Interviewer: The target is ribosomal RNA large subunit methyltransferase H from Zymomonas mobilis subsp. mobilis.

Target sequence: MKIHIIARGRIGRSPEGELVERYMKRLSWPYRITELPDRASNAPLPPAPPHSITVAMDEKGKTWRSMEFAQKIGNWQDEGRSEIRFLIGAADGLREEERAAADMYFAFGAATWPHMLARAMLAEQLWRASAILSGHPYHREG

Starting antibody Fv: VH: QVQLVQSGAEVKKPGSSVKVSCKASGGTLVDNPVHWVRQAPGQGLEWIGRILAAKDETNYNQKFKGRATITADKSTSTAYMELSSLRSEDTAVYYCARVLSSLLGAMAYWGQGTLVTVSS VL: QIQLTQSPSSLSASVGDRVTITCSASSSVFLFYWYQQKPGKAPKAWIYYASSLVSGVPSRFSGSGSGTDYTLTISSLQPEDFATYYCQQLSPGYVTFGGGTKVEIK

Predicted complex (target, then binder):
């Protein structure tokens, strides 16, 4: 199973970008990050692979505790999903076509978060889920 | 569904080694830990160790003091447990067990068990 | 290293009885599980995350606890429930099982 973060806007060498890199490198899953232009109308989403799941990061989405998030990913892994895609919109949010392409919506609580910080928060939660599912919770020493 | 088939029963002499195989079908061994657990006659369950093949990571129960070696062959979906310097106390049924990630790492799939008898 | 102590080691009860099995850890555990094993068979995952039933486990079973003290309860014992029950913990880099509790039907 592969993890694919699809995000609008370049994060660069920002503090958020450094956090994303550090957490994603620790995953037990292969991963990739695709950065799309934040305003180009001719930059469509990459096509969804067969047997993939697409999750939109949306403030109106469901909220999960970290164990619930880990269990969702575990369910998809056990179902034989090839790829889990996480969509993060630009500062003005996701496009309607991106929302329509999603299988579900997820939010980090009720608060609105800057989209670059939301990307780092997603990476941390993915690392945490990876640690929970592999039985290596090394988060207290860190 | 995932099925785990283990190699057959073995009779060994003290001081020798045994290598038990565990072949998976209907799933992958790569992304989920595989555990080895033994049960001596009339006794409880004892954890030997585990492997996560995707990262080539192993962890062992310290009781086995480097006598146990757990490996995996991703191309054949087969895990192995080798136990060296066998003693009569190592007589047990040896199980492989694969976790189910939707159950947060519970050992949901078990092999049929392999009886290893150590006698002179 | 975390040790798990199950109590009792065995019990005998009648059909319809409420049965309680305890498991105490020497220190707080990260993840906690229960297994059912019938004679001559491999263990079956029964309860995960201390209190969540594995699919197909009857609703008369429940799990509870946190930290060091965990309990498996059978609200109304049935003939098919005779088995040995094991608790299991997961800590960073290692797994421990309890000694088991054998449940016999009178």
């Amino acid at each position: 199973m592969k993890i694919h973060i699809i995000a609008r806007g370049r994060i660069g060498r920002s503090p958020e970008g450094e956090l994303v890199e550090r957490y994603m490198k620790r995953l037990s899953w292969p991963y990739r990050i695709t950065e799309l232009p934040d305003r180009a109308s001719n930059a469509p989403l990459p096509p969804a692979p067969p047997h993939s799941i697409t999750v939109a990061m949306d403030e109106k989405g469901k909220t999960w505790r970290s164990m619930e998030f880990a269990q969702k990913i575990g369910n998809w892994q056990d179902e034989g999903r090839s790829e889990i895609r996480f969509l993060i919109g630009a500062a003005d949010g996701l496009r309607e076509e991106e929302r329509a392409a999603a299988d579900m919506y997820f939010a980090f609580g009720a608060a609105t978060w800057p989209h670059m910080l939301a990307r780092a928060m997603l990476a941390e939660q993915l690392w945490r889920a990876s640690a929970i599912l592999s039985g290596h919770p090394y988060h207290r020493e860190g | 569904q995932v099925q785990l088939v283990q190699s057959g029963a073995e009779v060994k002499k003290p001081g020798s080694s045994v290598k038990v195989s565990c072949k998976a079908s209907g799933g992958t061994l790569v992304d989920n830990p595989v555990h080895w657990v033994r049960q001596a006659p009339g006794q409880g369950l004892e954890w030997i160790g585990r492997i996560l093949a995707a990262k080539d990571e192993t962890n062992y129960n310290q009781k086995f003091k480097g006598r146990a070696t757990i490996t995996a062959d991703k191309s054949t979906s087969t895990a192995y447990m080798e136990l060296s310097s066998l003693r009569s106390e190592d007589t047990a049924v040896y199980y492989c067990a694969r976790v189910l990630s939707s159950l947060l790492g519970a050992m949901a799939y078990w092999g049929q068990g392999t009886l290893v008898t150590v006698s002179s | 290293q975390i040790q798990l102590t199950q109590s009792p080691s065995s019990l005998s009860a009648s059909v319809g009885d409420r049965v309680t099995i305890t498991c105490s850890a020497s220190s707080s555990v990260f993840l906690f599980y229960w297994y059912q094993q019938k004679p001559g068979k491999a263990p079956k995952a029964w309860i995960y995350y201390a209190s969540s039933l594995v699919s197909g486990v009857p609703s008369r079973f429940s799990g509870s606890g946190s930290g060091t003290d965990y309990t498996l309860t059978i609200s109304s014992l049935q003939p098919e429930d005779f088995a040995t029950y094991y608790c299991q913990q997961l800590s960073p880099g290692y797994v421990t099982f309890g000694g088991g509790t054998k449940v016999e039907i009178k």

Designer: Every structure and effect here is predicted, and none rests on measurement.

Interviewer: Numbering each chain sequentially, what does VH p.Leu100Phe + VL p.Tyr49Phe do?

Designer: Computed binding goes down, so the start stays. Originally, VH Leu100 rests against target Asp78, and VL Tyr49 against target Met67. One mutation adds bulk and the other removes a hydroxyl, but the variant cannot be placed reliably, leaving the cause open.

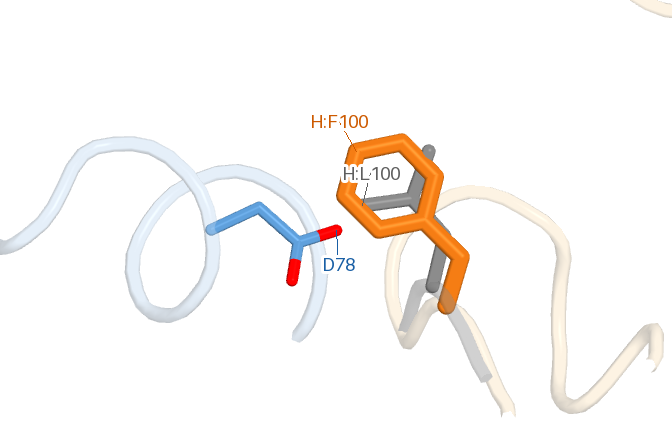
VH p.Leu100Phe beside target Asp78, with the old side chain gray, the new one orange and the target blue. In every panel, a dashed line is a polar contact in that particular model; the discussion ignores those that don't recur across predictions.

Interviewer: What about VH p.Pro33Ser?

Designer: It is expected to be a weaker binder than the start and is dropped. VH Pro33 lies against target Ser134. Serine's position is uncertain, but proline's ring may supply both contact surface and loop rigidity.

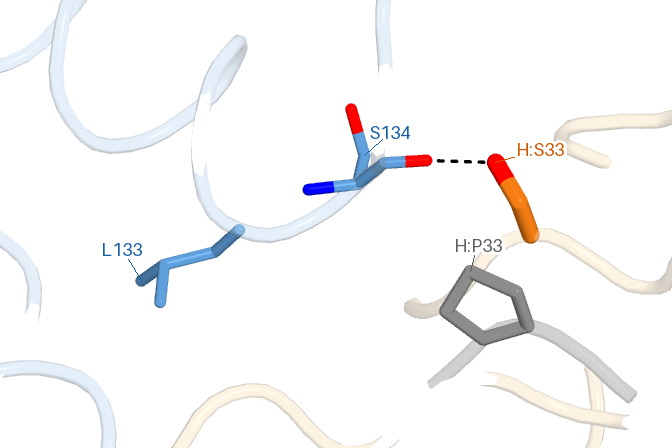
VH p.Pro33Ser with target Leu133 and Ser134.

Interviewer: And VH p.Leu100Asn?

Designer: It comes out behind the start in the prediction, again without a dependable structure. Leucine's shape may fit against target Asp78 better than a polar amide does, so leucine stays.

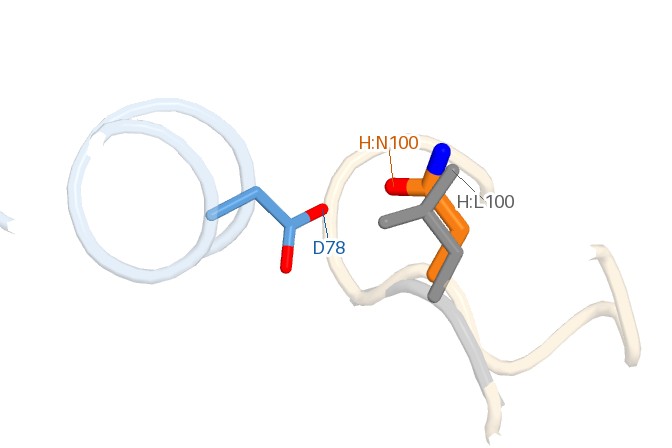
VH p.Leu100Asn with target Asp78.

Interviewer: How does VH p.Asp31Glu + VL p.Tyr48Ile fare?

Designer: Computed binding goes down, and the start remains the running best. VH Asp31 hydrogen-bonds to the target's Met1 backbone and touches its Gln77, while framework VL Tyr48 hydrogen-bonds to target Gln71. Glutamate reaches further and isoleucine has no hydroxyl, so either might disturb a bond, though the new geometry is unresolved.

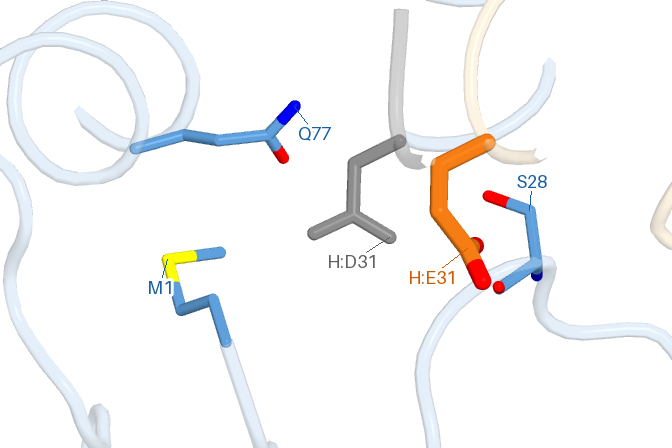
VH p.Asp31Glu with target Met1, Ser28 and Gln77.

Interviewer: What happens with VL p.Pro92Ser?

Designer: It comes out ahead in the prediction and becomes the running best. This CDR-L3 position keeps its contact with target Pro137, and both it and VL Gly93 gain backbone-to-backbone hydrogen bonds with target Gly135. VH Arg50 also bonds to the target's Ser134 backbone. Replacing proline frees the backbone and restores an amide hydrogen, which probably helps the two loops pair.

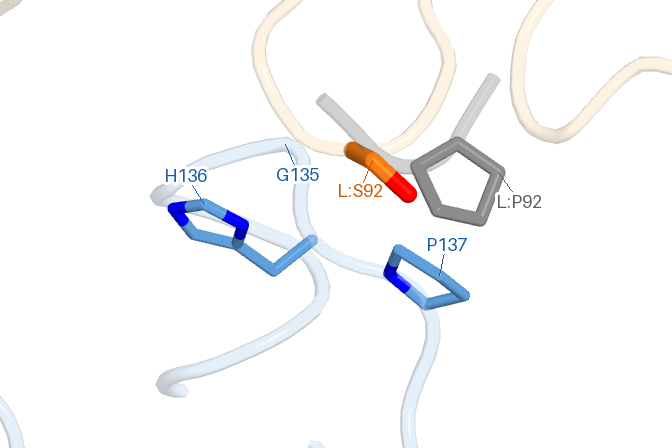
VL p.Pro92Ser with target Gly135, His136 and Pro137.

Interviewer: On that background, what about VH p.Ser101Tyr + VL p.Gly93Thr?

Designer: Computed binding goes up, and both carry forward. In CDR-H3, VH Tyr101 gives up serine's hydrogen bond to target Gln77 but spreads across the target's Gly74, Gln77 and Leu133, keeping the backbone bond to its Asp78. VL Thr93 loses glycine's bond to target Gly135, and other bonds come and go. The ring's broader coverage plausibly helps, but this round does not separate the mutations.

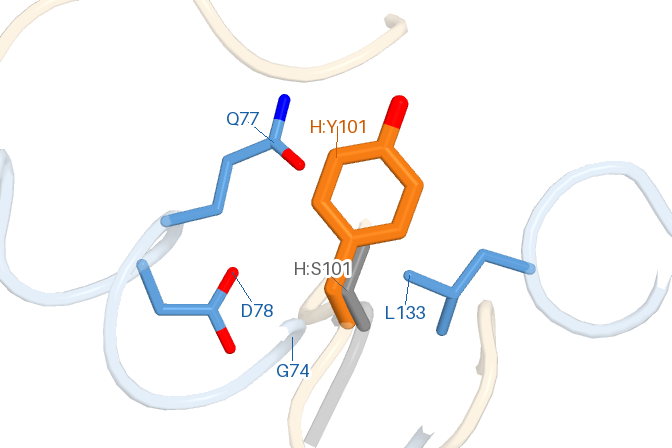
VH p.Ser101Tyr with target Gly74, Gln77, Asp78 and Leu133.

Interviewer: What does VL p.Ser91Ile do?

Designer: Computed binding is about level, so serine stays. Either residue only grazes target Gly135, and isoleucine also brushes target Arg140. The added bulk apparently finds little to hold.

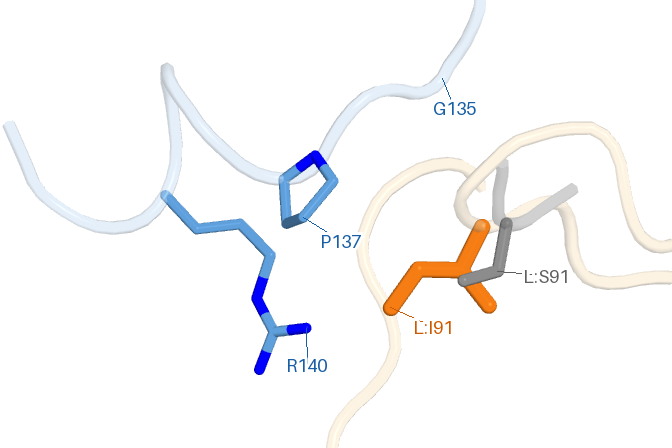
VL p.Ser91Ile with target Gly135, Pro137 and Arg140.

Interviewer: And VH p.Asn32Tyr?

Designer: This is expected to be a stronger binder and becomes the running best. Both CDR-H1 residues hydrogen-bond to target Asp78, so the benefit may be indirect. Bonds return between VH Arg50 and target Ser134, VH Glu57 and target His136, and VL Thr93 and target Gly135, although VH Lys55 loses one to target Ser28. Perhaps the larger side chain adjusts how the antibody sits.

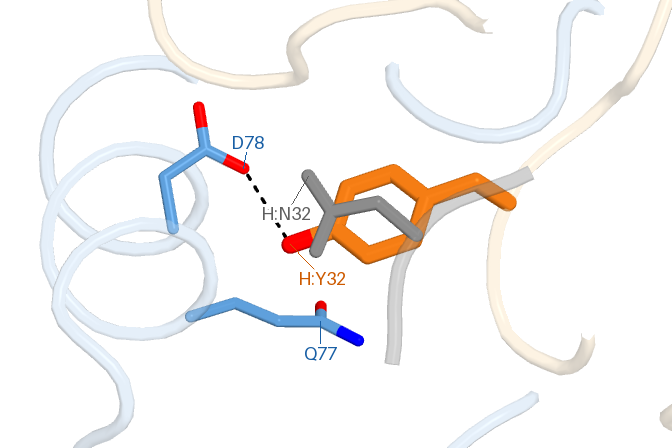
VH p.Asn32Tyr with target Gln77 and Asp78.

Interviewer: How about VH p.Leu52Phe + VL p.Leu31Gln?

Designer: The pair comes out ahead in the prediction and is kept. In CDR-H2, VH Leu52 hardly reaches target Ser134, whereas phenylalanine settles against both it and target Ser28. VH Lys55 gains a hydrogen bond to the target's Arg26 backbone. VL position 31 skims target Met67 and Ile132 either way. The ring may fill a gap, though glutamine could also contribute.

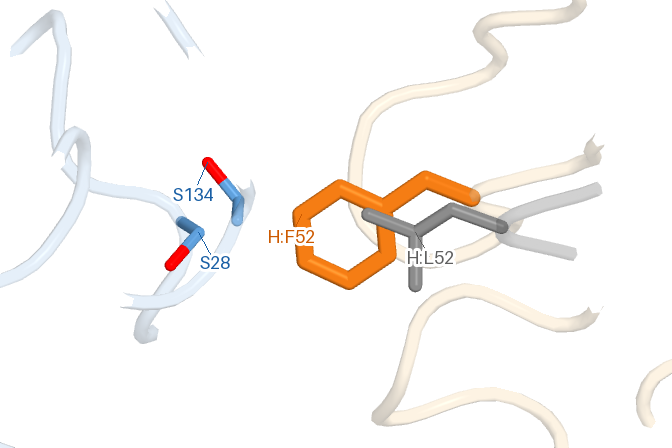
VH p.Leu52Phe with target Ser28 and Ser134.

Interviewer: What comes of VH p.Tyr32His + VL p.Tyr49Val?

Designer: Computed binding goes down sharply, so both tyrosines stay. In the running best, VH Tyr32 also lies against target Gln77 and bonds to its backbone, while histidine keeps only the bond to target Asp78. VL Val49 scarcely touches target Met67, where tyrosine makes solid contact. Both replacements may be too short, and their shares of the loss are unknown.

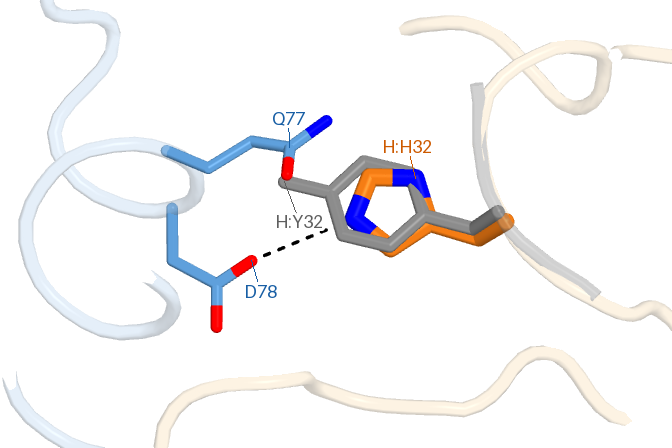
VH p.Tyr32His with target Gln77 and Asp78.

Interviewer: And VH p.Phe52Leu + VH p.Leu100Gln?

Designer: That is expected to be a much weaker binder and is set aside. VH Leu52 loses the ring's packing against target Ser28 and Ser134, and VH Gln100 only grazes target Asp78. Contacts with target Gln77 and Arg26 also slip. This fits a preference for phenylalanine and leucine at their respective sites, without isolating either.

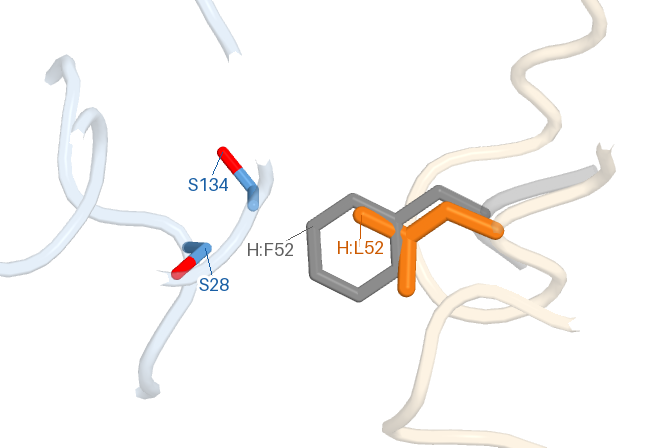
VH p.Phe52Leu with target Ser28 and Ser134.

Interviewer: What about VH p.Lys55Gln + VH p.Glu57Tyr?

Designer: It comes out far behind the running best in the prediction, and neither is kept. VH Gln55 still meets target Ser28 but lacks lysine's bond to the target's Arg26 backbone. VH Glu57 touches and hydrogen-bonds to target His136, whereas tyrosine finds no lasting partner. The flexible, charged originals seem better suited to these polar groups.

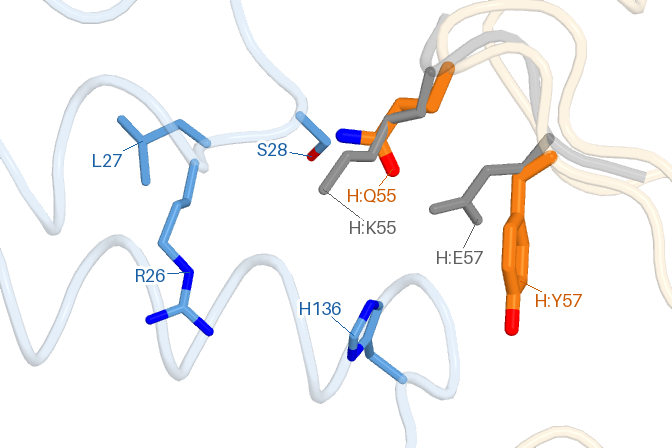
VH p.Lys55Gln + VH p.Glu57Tyr with target Arg26, Leu27, Ser28 and His136.

Interviewer: How does VH p.Leu104Ile + VL p.Thr93Tyr do?

Designer: Computed binding goes down, leaving the running best unchanged. VH Ile104 keeps leucine's contacts with target Met67 and Gln71. VL Tyr93 covers target Ser134 and Gly135 as well as His136, but VH Arg50 and Phe52 lose their hold on that serine. The new ring may crowd its neighbours, though isoleucine's different branching could matter too.

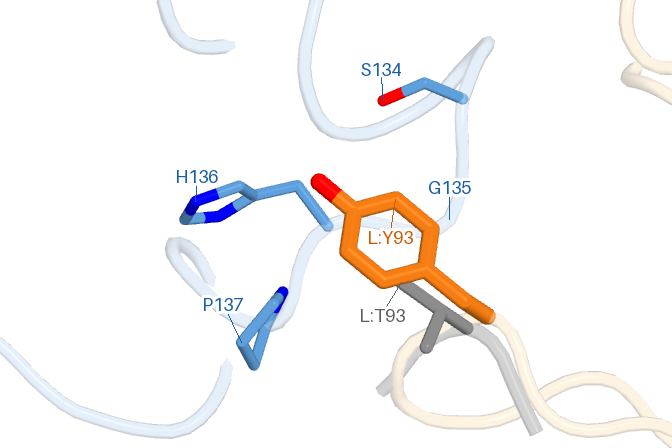
VL p.Thr93Tyr with target Ser134, Gly135, His136 and Pro137.

Interviewer: And VL p.Gln31Val + VL p.Ser92Tyr?

Designer: The variant is expected to be a far weaker binder and is dropped. VL Val31 loses glutamine's faint contacts with target Met67 and Ile132. VL Tyr92 stays against target Pro137 and adds a backbone bond to target Gly135, which serine lacks in the running best. These contacts do not explain so large a fall.

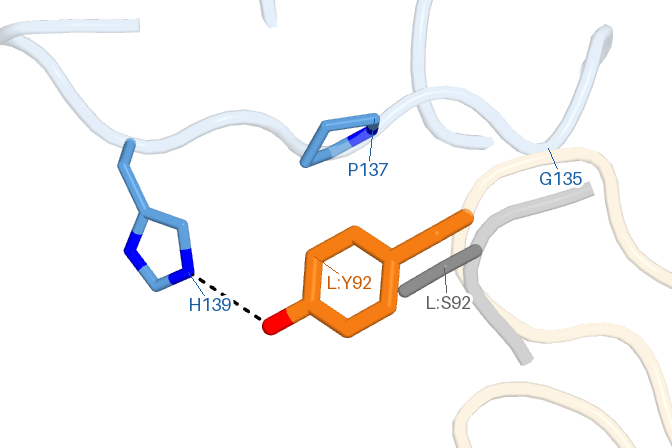
VL p.Ser92Tyr with target Gly135, Pro137 and His139.

Interviewer: Which design is best overall?

Designer: The one carrying VH p.Asn32Tyr + VH p.Leu52Phe + VH p.Ser101Tyr + VL p.Leu31Gln + VL p.Pro92Ser + VL p.Gly93Thr. It comes out far ahead of the start in the prediction, with a confidently modelled interface.

Its sequence: VH: QVQLVQSGAEVKKPGSSVKVSCKASGGTLVDYPVHWVRQAPGQGLEWIGRIFAAKDETNYNQKFKGRATITADKSTSTAYMELSSLRSEDTAVYYCARVLYSLLGAMAYWGQGTLVTVSS VL: QIQLTQSPSSLSASVGDRVTITCSASSSVFQFYWYQQKPGKAPKAWIYYASSLVSGVPSRFSGSGSGTDYTLTISSLQPEDFATYYCQQLSSTYVTFGGGTKVEIK

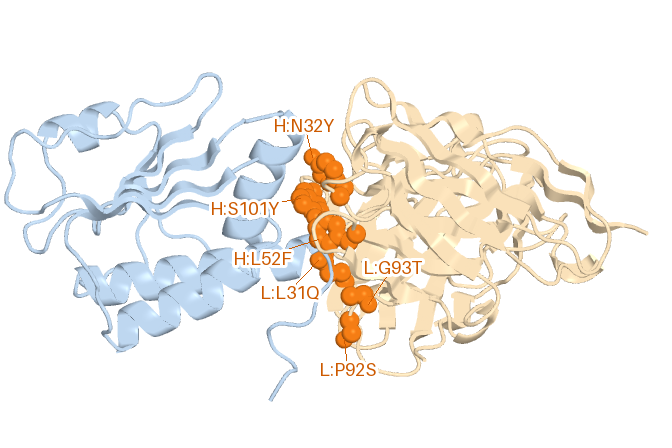
The final complex, with the target pale blue, the binder pale orange and side chains that differ from the start as orange spheres.

Interviewer: So what does this target want from a binder?

Designer: Along the target's helix from Met67 to Asp78, the predictions favor side chains that combine packing with hydrogen bonding: VH Tyr32 and, on evidence from paired mutations, VH Tyr101 and VL Tyr48 and Tyr49. VH Leu100 and Leu104 add nonpolar contact, and the unvaried VH Ser102 bonds to target Gln71 and Asp78.

From target Ser134 to Pro137, they favor backbone pairing with a loop carrying small, polar VL Ser92 and Thr93, supported by the rings of VH Pro33 and Phe52 and by charged VH Arg50 and Glu57. VH Lys55 supplies the reach to the target's Arg26 backbone.

Single mutations argue against proline at VL 92, serine at VH 33 and asparagine at VH 100. Less directly, the predictions disfavor shrinking the contacting aromatics, replacing the charged pair at VH 55 and 57, or putting tyrosine at VL 92 or 93, even where it adds contacts.